The target is the NADH:ubiquinone oxidoreductase 30kDa subunit domain-containing protein from the TACK group.

Target sequence: MSIADEIREKLRETLKDDYLDEKSDEYNRFYIRTHPNRIRETVKLLVDEFDGRLISISANDLGFEGFDLVYHFDFSHKEKSLHIAIKVRIPRSNPSIDSVADIAWSANWAERELMDLMGIKFVGHPDPRRLFLPYAWPSEEVA

Starting minibinder sequence: GEKYRKLYNYYYQIGMELLYDLYFILEDKYGEDKDEEIFNFFQYLKNIFMRLLRKYFYKIFKKQ

Computed backbone of the complex, before any changes:
């Protein structure tokens, strides 16, 4: 059983009915959809049990359907080219999701980027200051 | 408007896809010895890319 199969089997076991969808490509990349309220548990599992490395978080603006948030994990140290992305969809009105910055340090910066660029709120973020707003900076450049 | 937001999202998606592809190419070739450097280089390039996006599409962000 491959590492990819082990991770995906564990995710199915943990998420159960919240394992909503799965897609893969020809490059050993897997995209798994779950409910946004399962994100902390999912990220913690991938980091703590499988030594996954959160590369970054991206967002896709879907208009009235909201935002897709994609949490990109690197497992290439365990299986060549293995990439697992966790996808969640949040509504456009008052878009928010629990922060995972306490679980994966790379999320600290990535979440701040998305707050600035997309207006998404990450609940519980340890440093919620915006990167480029005057309130969070002494002004854009001259700090 | 909506046309600006769609164009912004389009360039954002293309740019991020290229950055992730570059990350995995570098990890496949150099990851055993240079893992931390590759991770930091990715973050550096992403930061530059994000700043360029904001500069080009500043009207979207300024109104927020």
């Amino acid at each position: 059983m491959s590492i990819a199969d082990e991770i995906r089997e564990k995710l199915r076991e943990t998420l159960k009915d919240d394992y909503l969808d799965e897609k893969s490509d020809e490059y050993n990349r897997f995209y798994i959809r779950t409910h946004p309220n399962r994100i902390r548990e999912t990220v913690k599992l991938l980091v703590d049990e499988f030594d996954g490395r959160l590369i970054s978080i991206s967002a896709n603006d879907l208009g009235f359907e909201g935002f897709d948030l994609v949490y990109h994990f690197d497992f290439s140290h365990k299986e060549k080219s293995l990439h697992i992305a966790i996808k969640v969809r949040i509504p456009r009105s008052n878009p928010s999701i629990d922060s995972v910055a306490d679980i994966a340090w790379s999320a600290n910066w990535a979440e701040r980027e998305l707050m600035d660029l997309m207006g998404i709120k990450f609940v519980g973020h340890p440093d919620p200051r915006r990167l480029f707003l005057p309130y969070a900076w002494p002004s854009e450049e001259v700090a | 408007g909506e046309k600006y937001r769609k164009l912004y999202n389009y360039y954002y998606q293309i740019g991020m896809e290229l950055l992730y592809d570059l990350y995995f190419i570098l990890e496949d070739k150099y990851g055993e010895d240079k893992d931390e450097e590759i991770f930091n280089f990715f973050q550096y390039l992403k930061n530059i890319f994000m700043r360029l996006l904001r500069k080009y599409f500043y009207k979207i962000f300024k109104k927020q």

All structures and binding effects described here are computed predictions, not measurements.

## Candidate 1: K46R

With K46R in binder helix 2, predicted affinity falls relative to the reference, meaning the best design so far, here the starting sequence. The lysine rests against target S56 and forms a salt bridge with target E113. Arginine keeps the charge, but the candidate cannot be placed reliably on the target, so the cause is unclear. K46 stays.

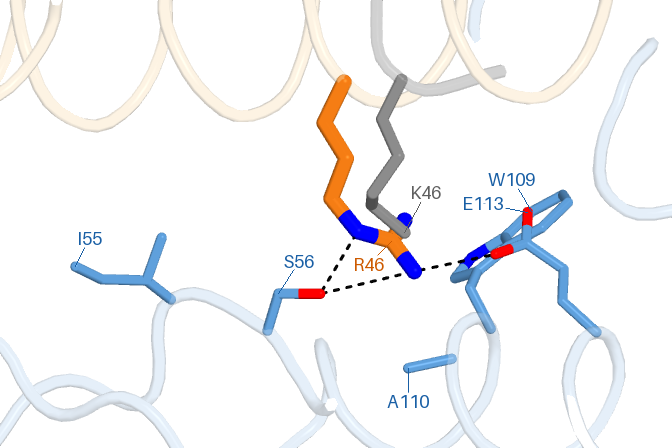
K46R near target S56, W109 and E113, with the old side chain in gray, the new one in orange and target residues in blue. The close-ups each come from a single predicted structure, whose polar contacts are dashed; only those that persist from model to model count as bonds in the text.

## Candidate 2: Y10K

The helix 1 replacement Y10K is expected to help, and the candidate becomes the reference. Neither residue touches the target consistently, so the benefit is probably indirect. Elsewhere, binder K46 now packs against target E113, and binder R54 gains a salt bridge to target D116 while also approaching the target's like-charged R130.

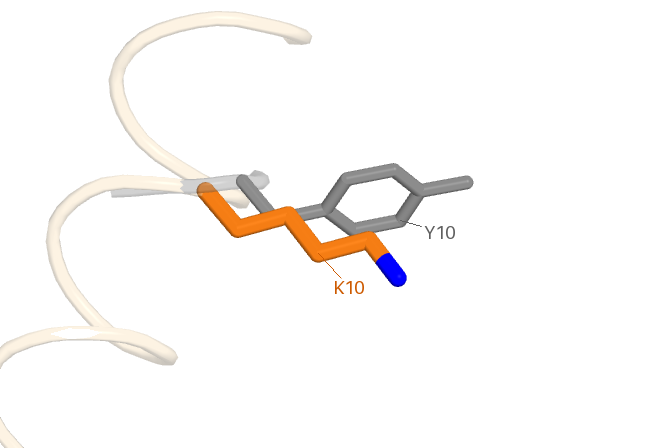
Y10K, with no target residue near enough to be drawn.

## Candidate 3: Y12E

Y12E in helix 1 has a strongly negative predicted effect. The tyrosine lies against target S58, A59 and M118 and hydrogen-bonds to the A59 backbone, whereas glutamate yields no dependable binding geometry. A charged carboxylate is probably a poor substitute for a ring that covers methionine. The reference keeps Y12.

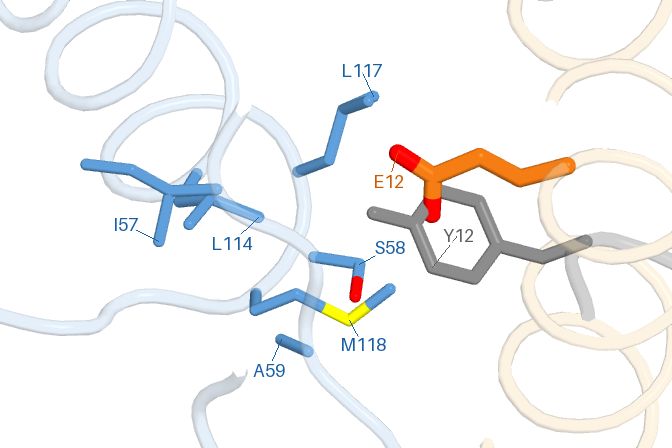
Y12E among target residues including S58, A59 and M118.

## Candidate 4: D35K

Predicted affinity is essentially unchanged by D35K in helix 2, which is not adopted. The aspartate pairs with target R53 but sits near the negative target D74. Lysine pairs with D74 instead, hydrogen-bonds to target S76 and touches target H77. Because this patch offers both charges, the reversal may simply exchange one partner for another.

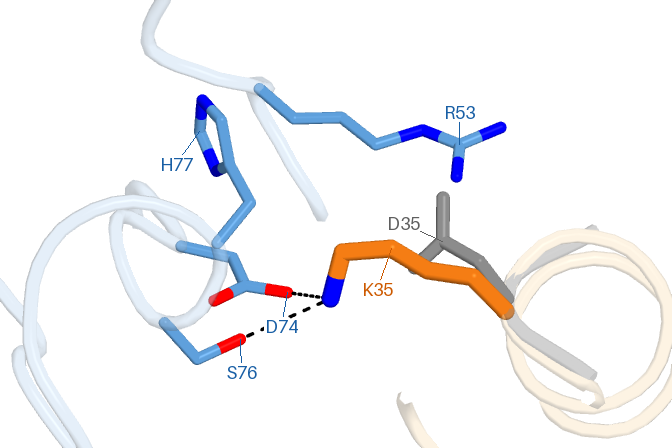
D35K beside target R53, D74, S76 and H77.

## Candidate 5: Y12L

With Y12L, predicted affinity falls sharply, and the reference stands. No reliable complex emerges. Leucine is hydrophobic but has neither the flat ring nor the hydroxyl of tyrosine. Together with Y12E, this suggests that the site at target A59 and M118 needs aromatic shape, a hydrogen bond or both.

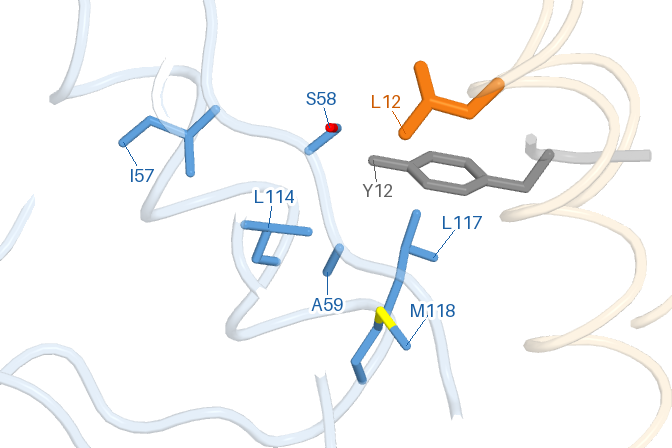
Y12L facing target S58, A59, L114 and M118.

## Candidate 6: Y20L and R51W

Combining Y20L in helix 1 with R51W in helix 2 is expected to hurt, and neither is kept. Leucine preserves the tyrosine's contact with target H72 but not with target S56. Tryptophan gives up the arginine's packing against target F132 and finds no lasting partner. Binder N9 also loses its hydrogen bond to target N60. Either replacement could be responsible.

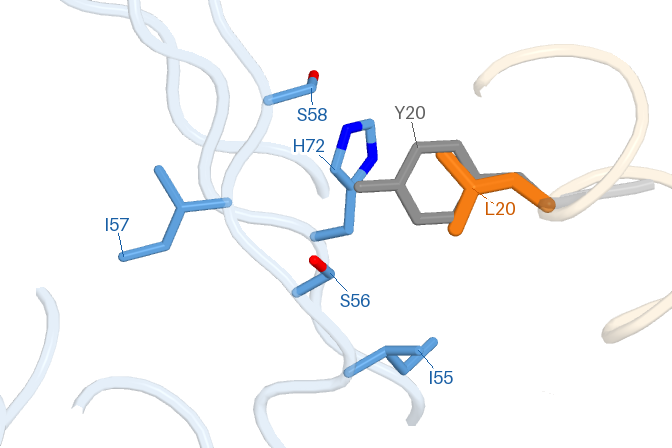
Y20L near target I55, S56 and H72.

## Candidate 7: F24L, F39Y and Y58H

The predicted effect of F24L, F39Y and Y58H together is strongly negative, and all are discarded. In the reference, F24 on helix 1 contacts target I55, D74 and H83. On binder helix 2, F39 meets target R53, W105 and S106, and Y58 meets target A136 and V142. The candidate's placement is too uncertain to show which change matters.

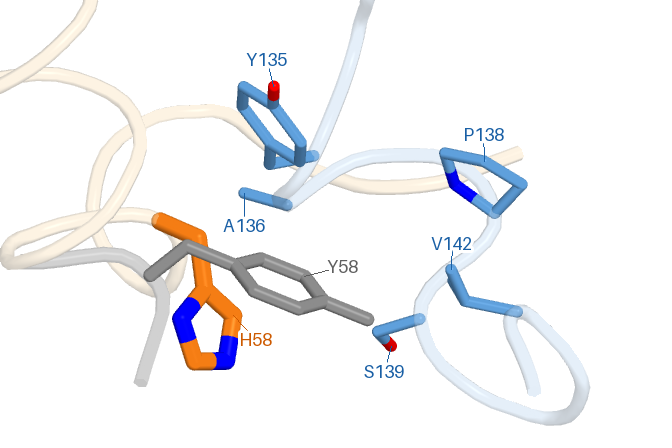
Y58H laid onto the earlier design's pose, near target A136, P138 and V142.

## Candidate 8: E36F

E36F in helix 2 is expected to hurt considerably, so the glutamate stays. It forms a salt bridge with target R53, whereas phenylalanine makes no persistent contact with the target. Loss of this charge pair is the likeliest explanation.

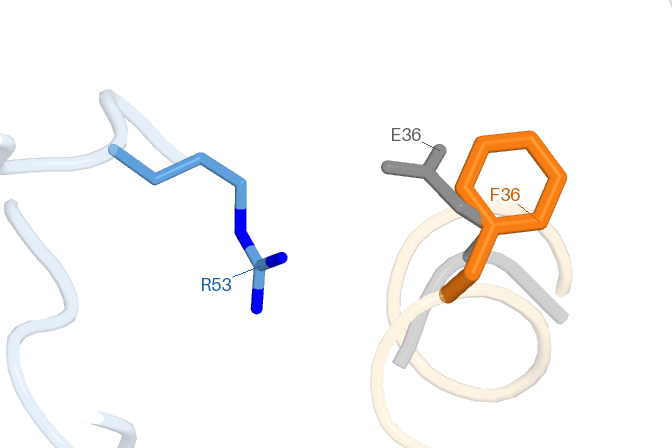
E36F next to target R53.

## Candidate 9: D28N, K46R and Y58Q

Predicted affinity falls steeply with D28N, K46R and Y58Q, leaving the reference unchanged. On binder helix 1, N28 keeps a hydrogen bond to target S81 but, being neutral, loses the salt bridge to target K80. Binder R46 still pairs with target E113 but lacks the lysine's hydrogen bond to target S56. Binder Q58 touches target P138 in place of A136 and V142. K46R is unfavorable alone and may contribute, but its share is unknown.

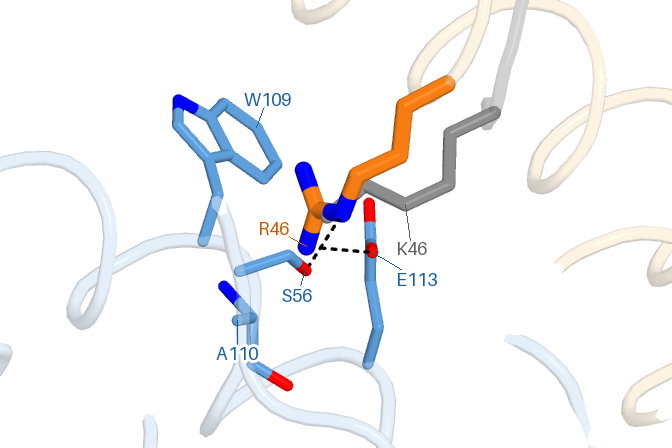
K46R with target S56, W109, A110 and E113.

## Candidate 10: N9D and Y12N

The helix 1 pair N9D and Y12N has a large negative predicted effect and is dropped. Binder N9 hydrogen-bonds to target N60 and the D61 backbone, close to where binder Y12 sits. The candidate gives no trustworthy arrangement. Plausibly, aspartate is repelled by target D61, while asparagine is too small to stand in for the ring.

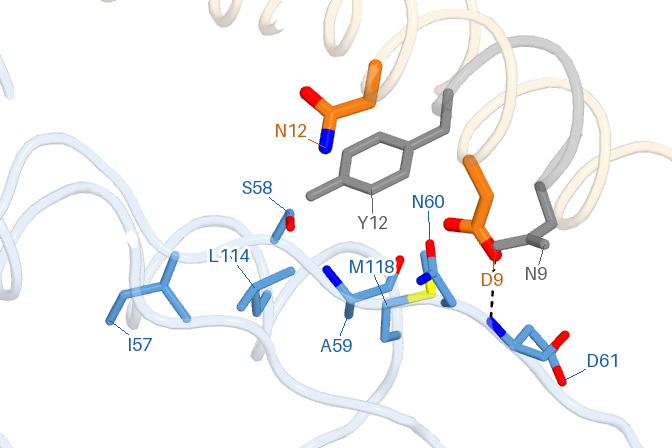
N9D and Y12N near target A59, N60, D61 and M118.

## Candidate 11: N47Q, R54Y and Y58L

N47Q, R54Y and Y58L, all in helix 2, leave predicted affinity about level and are not retained. Binder N47 only grazes target F132, and neither Q47 nor L58 holds a contact. Binder Y54 still touches F132 but loses the arginine's other interactions, including the salt bridge to target D116. These contacts may be dispensable, or their loss may be offset by removing a positive charge near target R130.

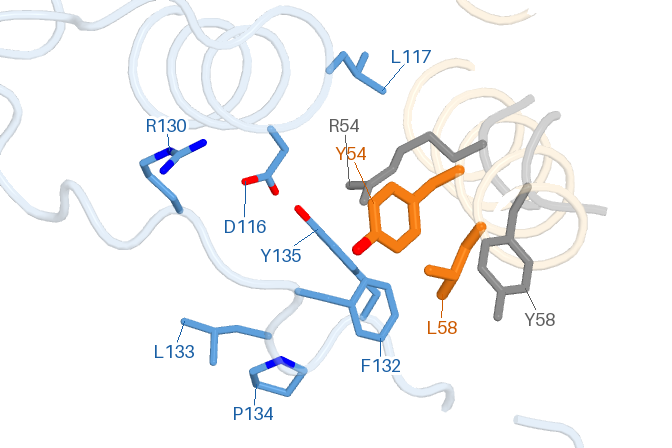
R54Y and Y58L near target D116, R130, F132 and L133.

## Candidate 12: E32P

Predicted affinity rises with E32P in helix 2, which enters the reference. Neither side chain engages the target steadily. Binder Y20 gains contact with target I55, and binder D35 is no longer close to target D74, but binder K46 loses its hydrogen bond and R54 its salt bridge. These mixed shifts do not clearly explain the gain; proline may act by restricting the local backbone.

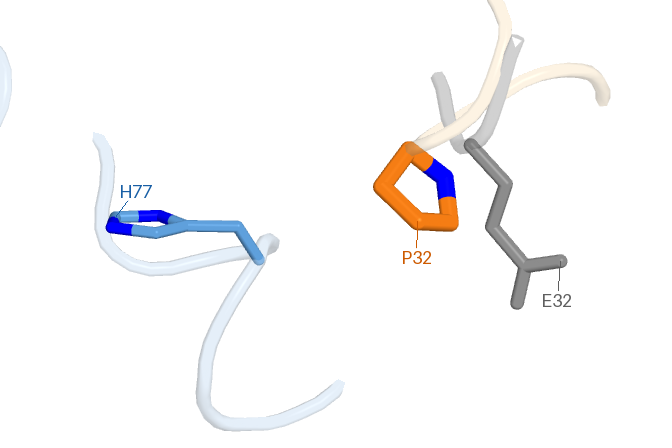
E32P with target H77.

## Candidate 13: Y20I and E27R

Y20I and E27R in helix 1 have a positive predicted effect, and both are carried forward. Isoleucine keeps the contact with target H72 but not those with I55 and S56. The glutamate pairs with target R53 yet lies near the like-charged target D74, whereas arginine forms a salt bridge to D74 and rests against target S76. Binder E36 meanwhile regains its pairing with target R53. Better charge matching is a plausible cause, although neither replacement is tested alone.

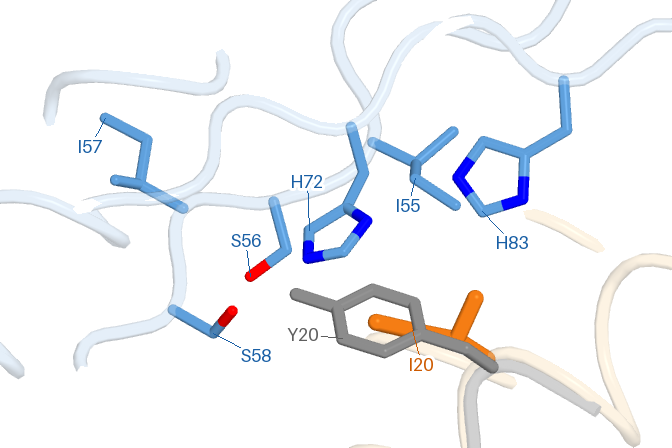
Y20I near target I55, S56, H72 and H83.

## Candidate 14: E36D

The predicted effect of E36D is roughly neutral, and the reference keeps glutamate. The shorter aspartate still forms the salt bridge with target R53. Set beside E36F, this suggests that negative charge matters more here than side-chain length.

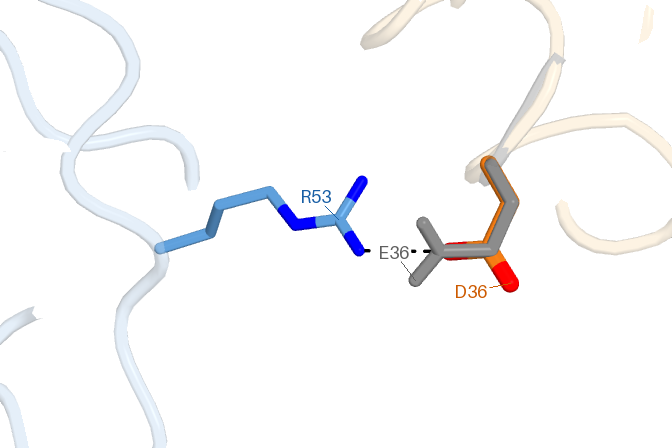
E36D next to target R53.

## Candidate 15: R5K, N9D and F24Y

With R5K, N9D and F24Y in helix 1, predicted affinity falls, and the set is not kept. Binder K5 gains a salt bridge to target D61 but remains near the positive target R92. Binder D9 loses the asparagine's hydrogen bonds and puts a negative charge beside target D61. Binder Y24 adds a hydrogen bond to target H83 but leaves target I55. The losses at positions 9 and 24 may outweigh the new polar contacts.

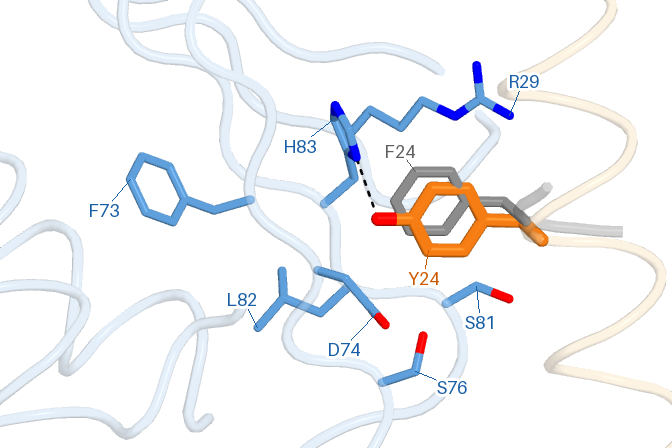
F24Y near target D74, S81 and H83.

## Candidate 16: Y23H and R27F

Y23H with R27F in helix 1 is expected to hurt substantially, so the reference holds. Histidine still touches target I55 but loses the tyrosine's hydrogen bond to target D74. Phenylalanine lies against D74 without replacing the arginine's salt bridge. Stripping this carboxylate of its polar partners is probably costly, although binder N9 also loses its hydrogen bonds to target N60 and D61.

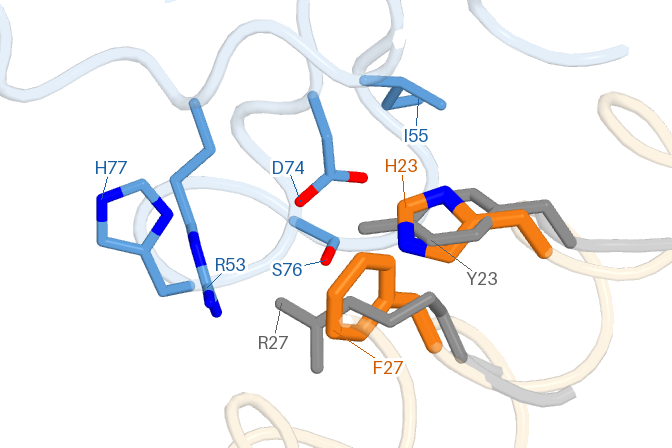
Y23H and R27F near target I55, D74 and S76.

## Candidate 17: Y8K, D28Q and F57M

Predicted affinity rises with Y8K and D28Q in helix 1 and F57M in helix 2, and all join the reference. Binder K8 keeps the packing and backbone hydrogen bond with target L117 but loses target M118. Binder Q28 touches target K80 without the former salt bridge, and position 57 has no stable contact before or after. Binder L53 newly meets target L117, which may help, but the contacts do not single out any replacement.

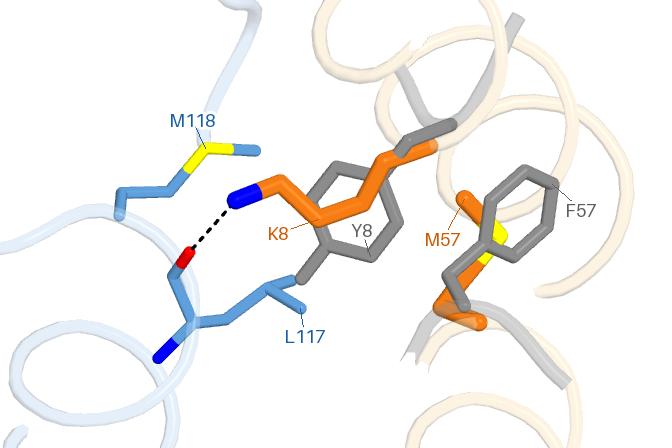
Y8K and F57M with target L117 and M118.

## Final design and target preferences

Candidate 17 is the best design overall, with predicted binding far better than that of the start. It carries Y8K, Y10K, Y20I, E27R, D28Q, E32P and F57M, and its interface is modelled with confidence.

Final sequence: GEKYRKLKNKYYQIGMELLIDLYFILRQKYGPDKDEEIFNFFQYLKNIFMRLLRKYMYKIFKKQ

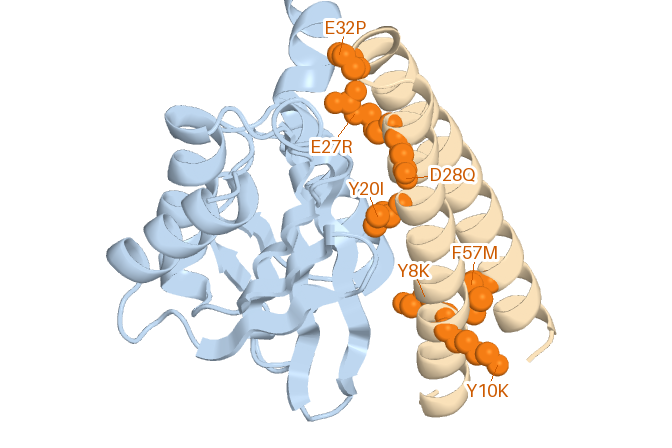
The final complex, with the target in pale blue, the binder in pale orange and side chains that differ from the start as orange spheres.

The predictions favor a binder that covers the target strand from R53 to D61 with nonpolar side chains and hydrogen bonds to its backbone. Tyrosine is preferred at binder position 12, where it bonds to target A59 and packs against L117 and M118. The binder amides N9, Q13 and Q43 supply further backbone bonds. Binder Y23, F24, F39 and F42 surround target I55, while binder M50 and L53 cover target L117 and binder I20 meets target H72. Apart from Y12, these roles rest on modelled contacts or combined replacements.

Around this core, the predictions favor matched charges: an acid at binder position 36 for target R53, lysine at 46 for target E113, and arginine at 27, alongside the Y23 hydroxyl, for target D74. Lysine at binder position 10 and proline at 32 are also favored, despite making no steady contact.

The predictions argue against replacing binder Y12, putting phenylalanine in place of the acid at 36, or exchanging K46 for arginine. With less certainty, because the evidence comes from combinations, they also disfavor an acid at binder position 9 beside target D61 and the removal of polar partners from target D74.